Scientist: The target is an archaeal HTH asnC-type domain-containing protein, or possibly one domain of it: MDETDATIIKLLTANARTSFRKIARDLGVSPDTVISRYQALHEQGVIRGSTVVLDPKKIGYKGMAAFMIDTSPTNVIATESSASEESSYILETLIKMPDIILATKTVGDHDMLAIAVIKDVEHLIETGENIAKISGVKDLQVSFWVEKAELHPKYFII

The starting design is a minibinder of 63 residues: HRPPPNAREKRRQRRELKADAEKVWAELEEALANGDKDYEALRNRYRVTIYSDGGLEFEELPQ

A model of the two together, with the target as the first chain:
Amino acid sequence: MDETDATIIKLLTANARTSFRKIARDLGVSPDTVISRYQALHEQGVIRGSTVVLDPKKIGYKGMAAFMIDTSPTNVIATESSASEESSYILETLIKMPDIILATKTVGDHDMLAIAVIKDVEHLIETGENIAKISGVKDLQVSFWVEKAELHPKYFII
Amino acid sequence: HRPPPNAREKRRQRRELKADAEKVWAELEEALANGDKDYEALRNRYRVTIYSDGGLEFEELPQ
Repeated sequence: MDETDATIIKLLTANARTSFRKIARDLGVSPDTVISRYQALHEQGVIRGSTVVLDPKKIGYKGMAAFMIDTSPTNVIATESSASEESSYILETLIKMPDIILATKTVGDHDMLAIAVIKDVEHLIETGENIAKISGVKDLQVSFWVEKAELHPKYFII
Repeated sequence: HRPPPNAREKRRQRRELKADAEKVWAELEEALANGDKDYEALRNRYRVTIYSDGGLEFEELPQ
């Protein structure tokens, strides 16, 4: 990835609605060059898409929670392939759950992390119970907060 | 070695967890409304564990 690609990414990270014409002007290149570079970045998976950034409190979410998840093998004869499949199943299930905004494997005191936007205490408990019953989950620990949570997509910047 | 709770215990544990969590939630909201600088200490004083068998634990942590 060269300086031209890096500048395209920087400008679109600041405003995903920035026109390719404006980017081309800023770079001193043709709009066709910007289009070609953007298409390559998308095909390579560097740019995966764009979305809106919302304030969760304004759409009914009063807080957030982090679920630190511990797993246990469900297979009597555990292998590296079997463990990888179980981890992938849990992650795919978490990503599909309403209001989960991040899920990942971790290394440390816990095996996985999920972060959710939470409406109230009942929703917090229900969300935790639904995670805990996923096949392969042993238990989880919960942290929650009620501060205005600003979703900042820094995880998605090179 | 934790024994799994029966149905009566699960209902009681859930009721108690909800009551405790609602108290903490209300304390956090009040602290934010008043600009209380101690919010960070309040946010981290509890540990909740949810087990796959439906068991629940609520633990108050030292500051």

Where do they meet?

Colleague: Every structure and outcome here comes from computation, not measurement. The binder's first helix lies against a hydrophobic patch formed by the target's Val121, Ile125, Phe144 and Val146, bordered by acidic Glu122 and Glu129. Alongside it, the binder's Val48, Ile50 and Ser52 make backbone hydrogen bonds to a target strand, at Val142, Leu140 and Lys138 respectively. Each design is made from the best so far, the template, and compared with it.

Scientist: What does W25R do?

Colleague: Trp25, on the binder's first helix, nestles among the target's Lys62, Gly63, Ile118, Asp120, Val121, Phe144 and Val146. Arginine is predicted to destabilize the complex severely. No reliable pose emerges, but trading a broad aromatic ring for a charge probably suits this largely nonpolar site poorly.

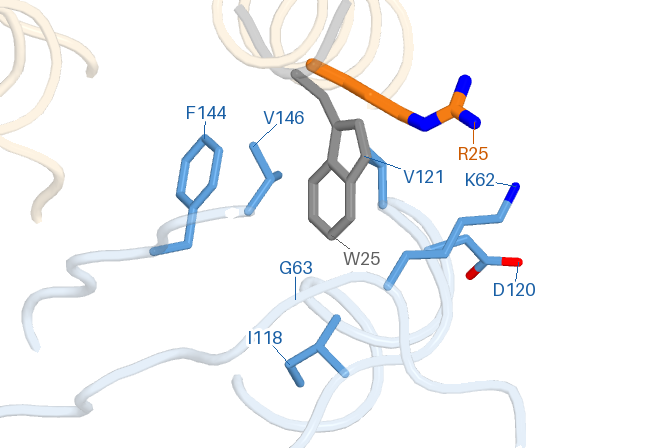
W25R laid onto the earlier pose, with the old side chain gray, the new one orange and target residues, including Ile118, Val121 and Phe144, blue. In every panel, a dashed line is a polar contact in that particular model; the text follows the consensus of the predictions, so the two can differ.

Scientist: And D20Q?

Colleague: Asp20 is on the same helix, with no lasting target contact. Computed binding goes up, and this design becomes the template. Gln20 makes no lasting contact either, so the benefit may come from glutamine's greater tendency to form a helix.

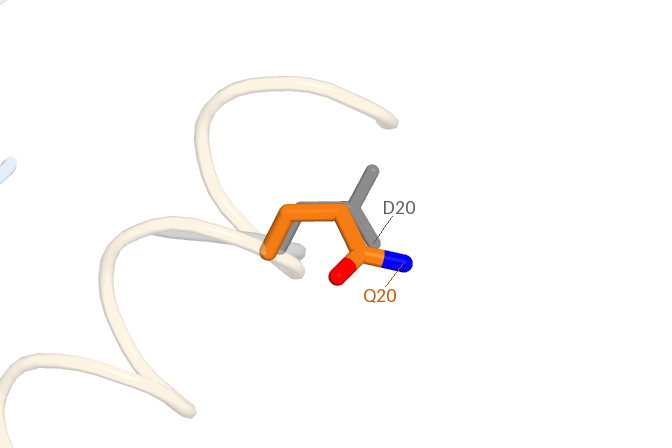
D20Q, with no target residue close enough to draw.

Scientist: How about E22V+S52M?

Colleague: The binder's helical Glu22 rests against target Val121, while Ser52, in a loop, hydrogen-bonds to the backbone of target Lys138. The pair is expected to reduce affinity sharply. The binder cannot be placed with confidence, and this design alone cannot separate the two substitutions.

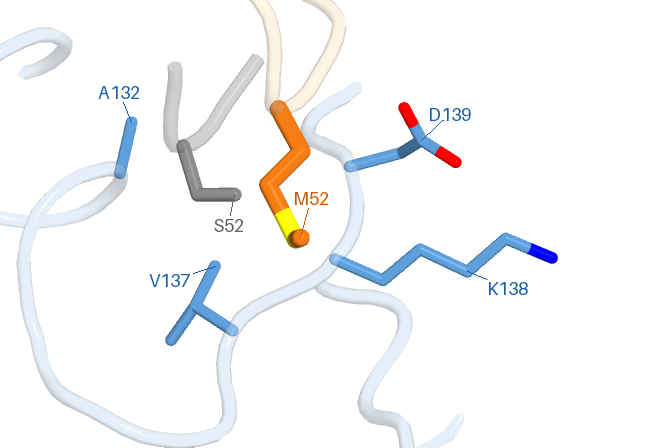
S52M beside the target's Ala132, Val137, Lys138 and Asp139.

Scientist: What about E22Y+S52W at those positions?

Colleague: The same neighbors of target Val121 and Lys138 now become aromatic. Computed binding goes down steeply, so the template keeps Glu22 and Ser52. Extra bulk at one position might interfere, but there is no trustworthy pose to show it.

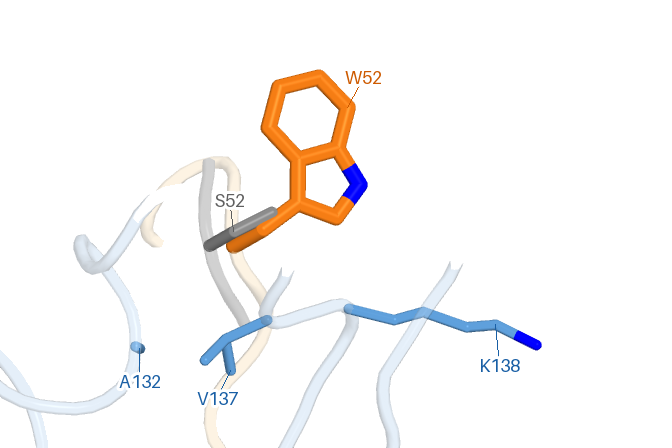
S52W near the target's Ala132, Val137 and Lys138.

Scientist: What happens with L28F+R47M?

Colleague: Leu28, on the binder's first helix, touches target Phe144 and Val146, and Arg47, on its strand, touches target Gln141. The combination is predicted to destabilize the complex. Met47 still meets Gln141, while Phe28 retains only Val146. The rigid ring may fit less well than leucine, though losing the arginine could also matter.

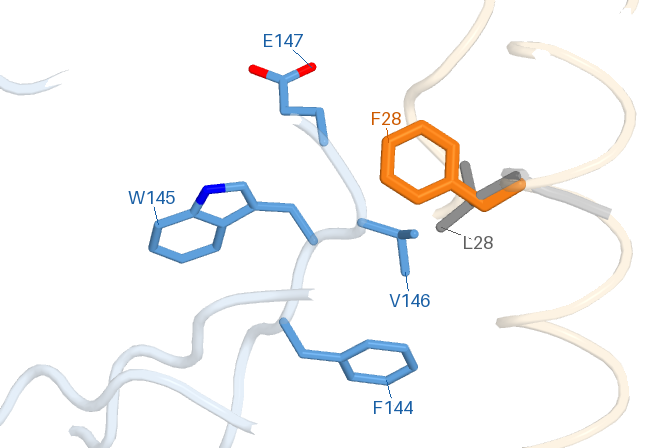
L28F with the target's Phe144, Trp145, Val146 and Glu147.

Scientist: What does P3R change?

Colleague: Pro3 sits in the binder's N-terminal loop and has no regular partner on the target. The substitution is expected to enhance affinity and joins D20Q in the template. Arg3 finds no partner either. Long-range attraction to the target's acidic residues is conceivable, but the contacts offer no explanation.

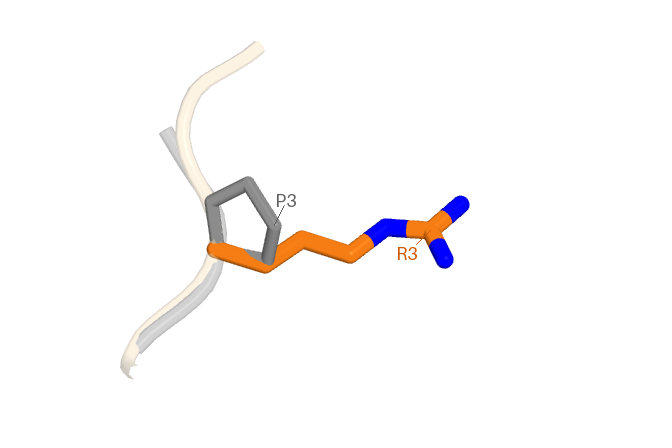
P3R, with no target residue in drawing range.

Scientist: And D38E?

Colleague: Asp38, on the binder's second helix, has no steady contact with the target. Computed binding goes down dramatically, and aspartate stays. Glu38 keeps the charge, adds just one methylene and also lacks a steady contact, so the interface leaves this large effect unexplained.

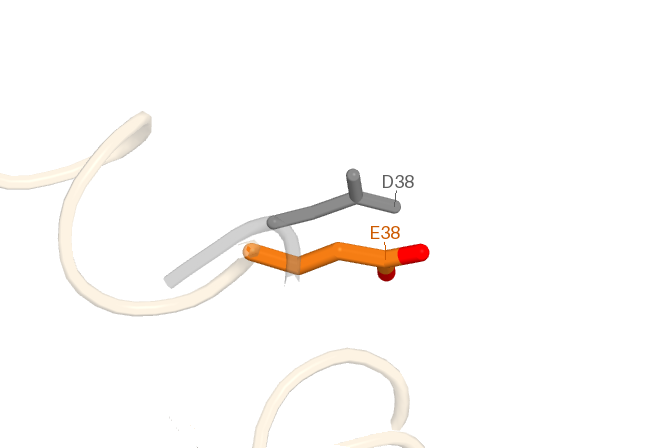
D38E, with no target residue near enough to appear.

Scientist: How does W25Y fare?

Colleague: The binder's Trp25 spans the site from target Gly63 and Ile118 to Phe144 and Val146. Tyrosine is expected to reduce affinity, though less drastically than arginine. It holds on to target Lys62, Val121, Phe144 and Val146 but loses Gly63, Ile118 and Asp120. A smaller aromatic ring apparently fills only part of the space.

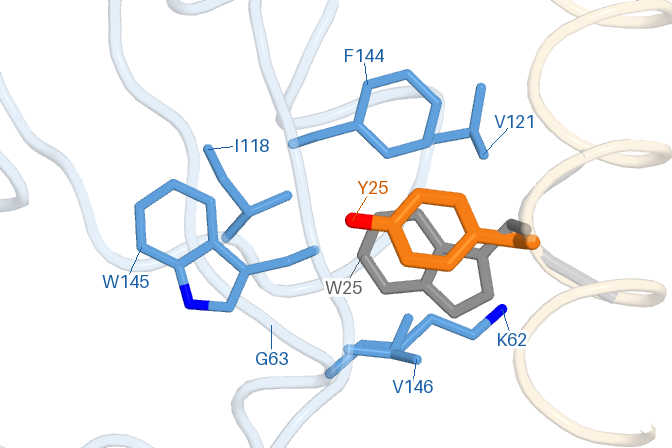
W25Y among target residues including Lys62, Ile118, Val121, Phe144 and Val146.

Scientist: What about K18S?

Colleague: Lys18, on the binder's first helix, forms a salt bridge with target Glu122 and leans on Ile125. Serine is predicted to destabilize the complex. It loses the bridge and only grazes target Val121 and Ile125. Lysine probably contributes both its charged tip and the hydrocarbon chain beneath it.

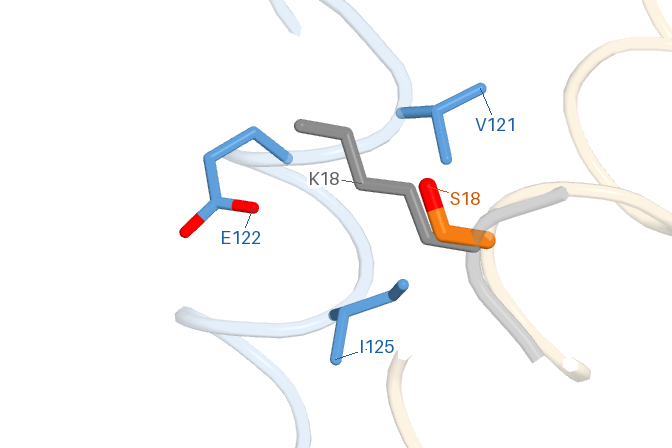
K18S facing the target's Val121, Glu122 and Ile125.

Scientist: What comes of L32D+I50L?

Colleague: Leu32, on the binder's first helix, touches target Val146. Ile50, on its strand, sits against target Gly128, Glu129, Leu140 and Val142. Computed binding goes down. Asp32 swaps its hydrophobic contact for a salt bridge with target Lys57, and Leu50 loses Val142 but keeps its backbone bond. Binder Thr49 also picks up target Gln141. The new bridge may not repay the lost packing at position 32, although neither substitution is isolated.

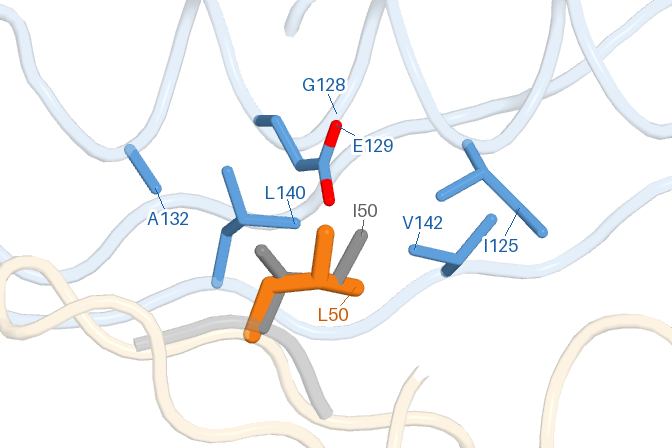
I50L amid target residues including Gly128, Glu129, Leu140 and Val142.

Scientist: And A21L+V24I?

Colleague: Both lie on the binder's first helix, Ala21 against target Val121 and Val24 against target Phe144. The pair is predicted to stabilize the complex, and both enter the template. Leu21 reaches target Val121, Ile125 and Phe144, whereas Ile24 only brushes Phe144 and binder Leu28 loses target Val146. Leucine plausibly fills spare room over the hydrophobic patch, but the credit belongs to the pair.

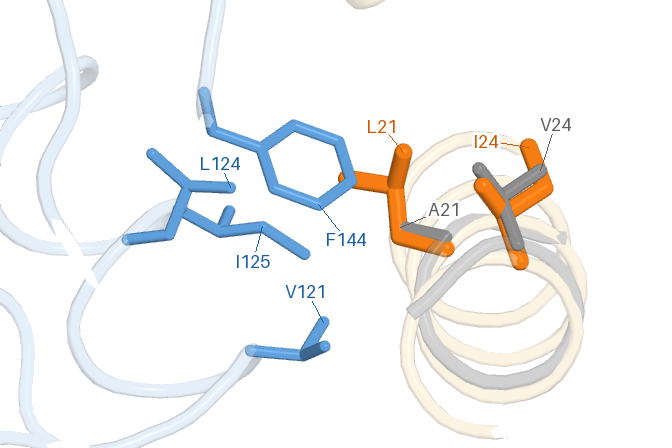
A21L+V24I opposite the target's Val121, Leu124, Ile125 and Phe144.

Scientist: What does A33K+Y39I do?

Colleague: Ala33, on the binder's first helix, has no persistent contact, while Tyr39, on the second, lies against target Val146 and Glu147. Computed binding is essentially unchanged, and the template stands. Lys33 remains unengaged, Ile39 skims Glu147, and binder Arg43 gains a salt bridge to that glutamate, perhaps offsetting the lost packing.

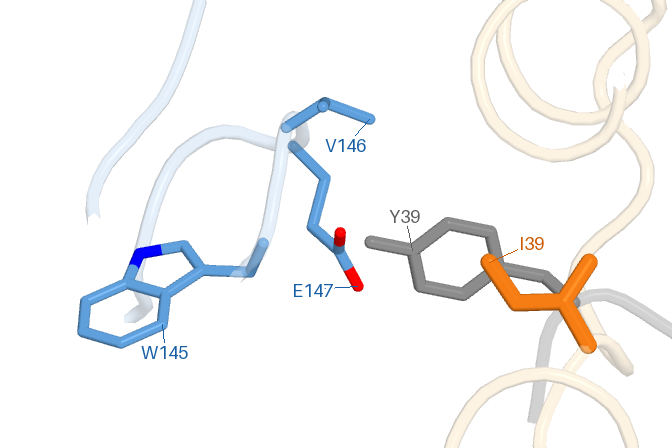
Y39I beside the target's Trp145, Val146 and Glu147.

Scientist: How about I50S?

Colleague: The binder's Ile50 touches target Gly128, Glu129, Leu140 and Val142, with a backbone bond to Leu140. Expected affinity stays about level, and the template keeps isoleucine. Ser50 retains only Leu140, including the bond, while binder Leu28 and Leu56 gain contacts with target Val146 and Glu129 respectively. The backbone may matter more than the side chain here, which casts some suspicion on L32D in the earlier pair.

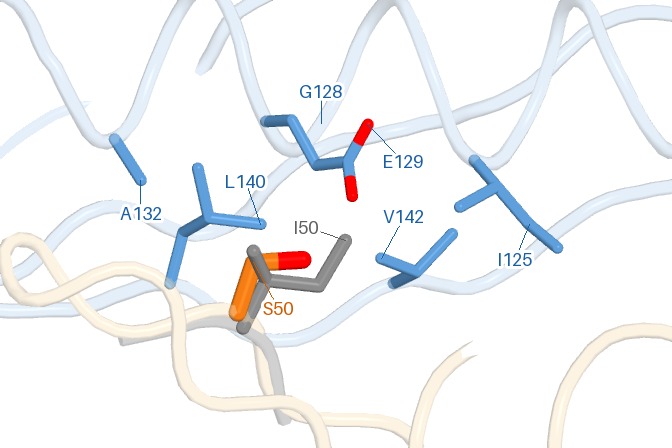
I50S with target residues including Gly128, Glu129, Leu140 and Val142.

Scientist: And R45K?

Colleague: Arg45 occupies a binder loop without consistently touching the target. The complex is predicted to be about as stable as before, so the substitution is not carried forward. Lys45 is similarly unengaged and preserves the charge, which may be why little changes.

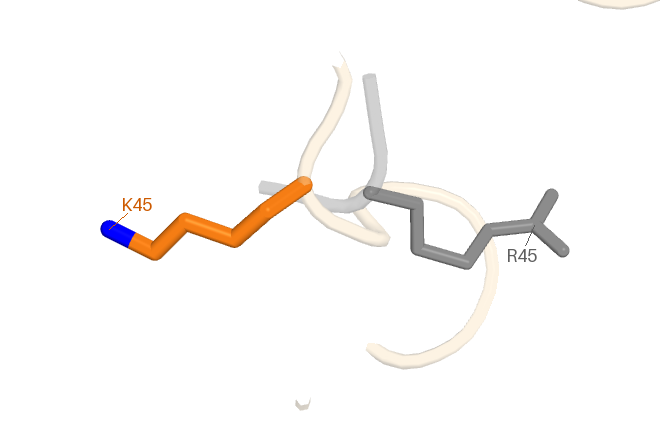
R45K, with no target residue close enough to show.

Scientist: What happens with E40D?

Colleague: Glu40, on the binder's second helix, lacks a steady target partner. Computed binding holds roughly even, and the template is unchanged. Asp40 has no partner either, so shortening this acid seems to matter little.

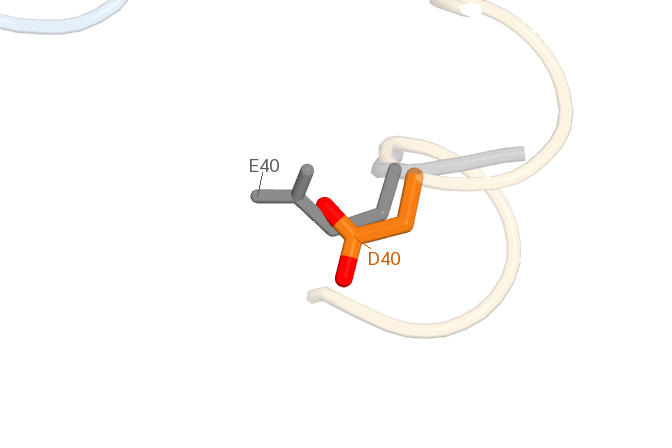
E40D, with no target residue within drawing distance.

Scientist: What about R14D+Y51F?

Colleague: Arg14, on the binder's first helix, forms salt bridges with target Glu122 and Glu129 and touches Ile125. Tyr51, on its strand, meets target Asp139. The pair is expected to reduce affinity. Phe51 keeps its contact, but Asp14 loses both bridges and puts a negative charge near Glu129. Elsewhere in the binder, Lys18 loses target Ile125, Lys10 bridges to Glu129 and Thr49 reaches Asp139. Charge reversal is the likelier cause, though it is not tested alone.

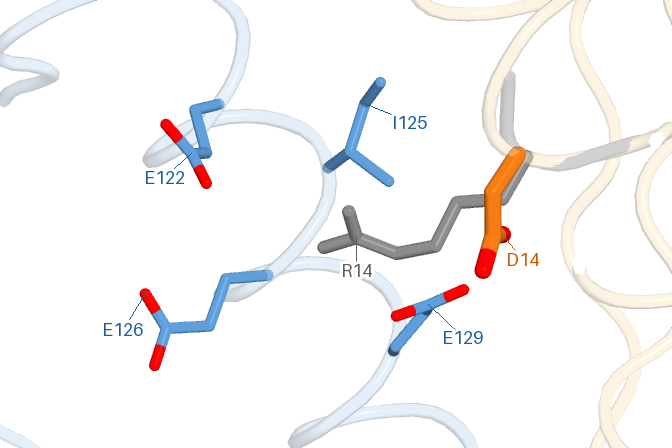
R14D facing the target's Glu122, Ile125, Glu126 and Glu129.

Scientist: And S52W by itself?

Colleague: The binder's Ser52 touches target Lys138 and hydrogen-bonds to its backbone through both main chain and side chain. Predicted stability is about the same, so serine stays. Trp52 loses the side-chain bond but keeps the rest. That tolerance points toward E22Y as the problem in E22Y+S52W, and more tentatively toward E22V in E22V+S52M, although the template has changed since those designs.

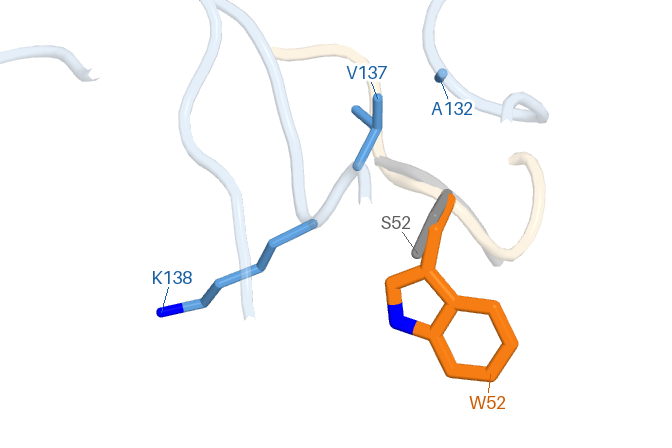
S52W next to the target's Ala132, Val137 and Lys138.

Scientist: Which design comes out best overall?

Colleague: The one carrying P3R+D20Q+A21L+V24I, which is expected to enhance affinity greatly over the start and has a confidently predicted interface. Its sequence is: HRRPPNAREKRRQRRELKAQLEKIWAELEEALANGDKDYEALRNRYRVTIYSDGGLEFEELPQ

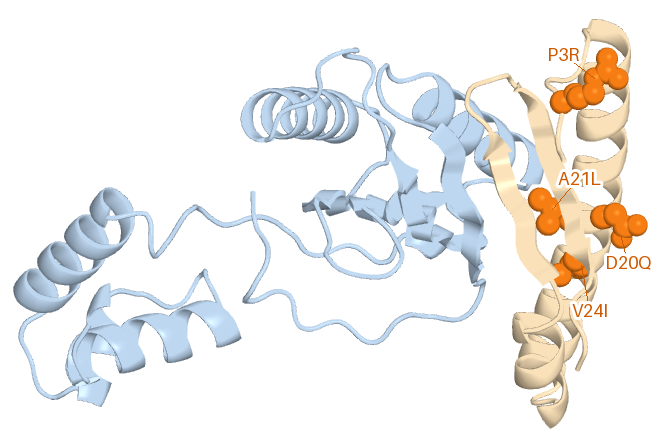
The whole final complex, with the target pale blue, the binder pale orange and side chains that differ from the start as orange spheres.

Scientist: So what does this target want from a binder?

Colleague: The predictions favor a helix that covers the target's Val121, Ile125, Phe144 and Val146 with well-fitted hydrophobic side chains. On the binder, that means Trp25 at the center, Leu21 together with Ile24, and probably leucines at 28 and 32. They also favor long, positive side chains at binder positions 14 and 18, facing the acidic border of target Glu122 and Glu129.

Along the target strand, binder positions 48, 50 and 52 supply backbone hydrogen bonds, with some freedom of side chain at 50 and 52. Away from the interface, Gln20 and Arg3 are favored and Asp38 is best retained, for reasons the contacts do not reveal.

The predictions argue against a smaller ring or a positive charge at binder position 25, and against shortening Lys18 to serine. With less certainty, because the evidence comes from paired substitutions, they also discourage acids at 14 or 32, phenylalanine at 28 and replacing Glu22.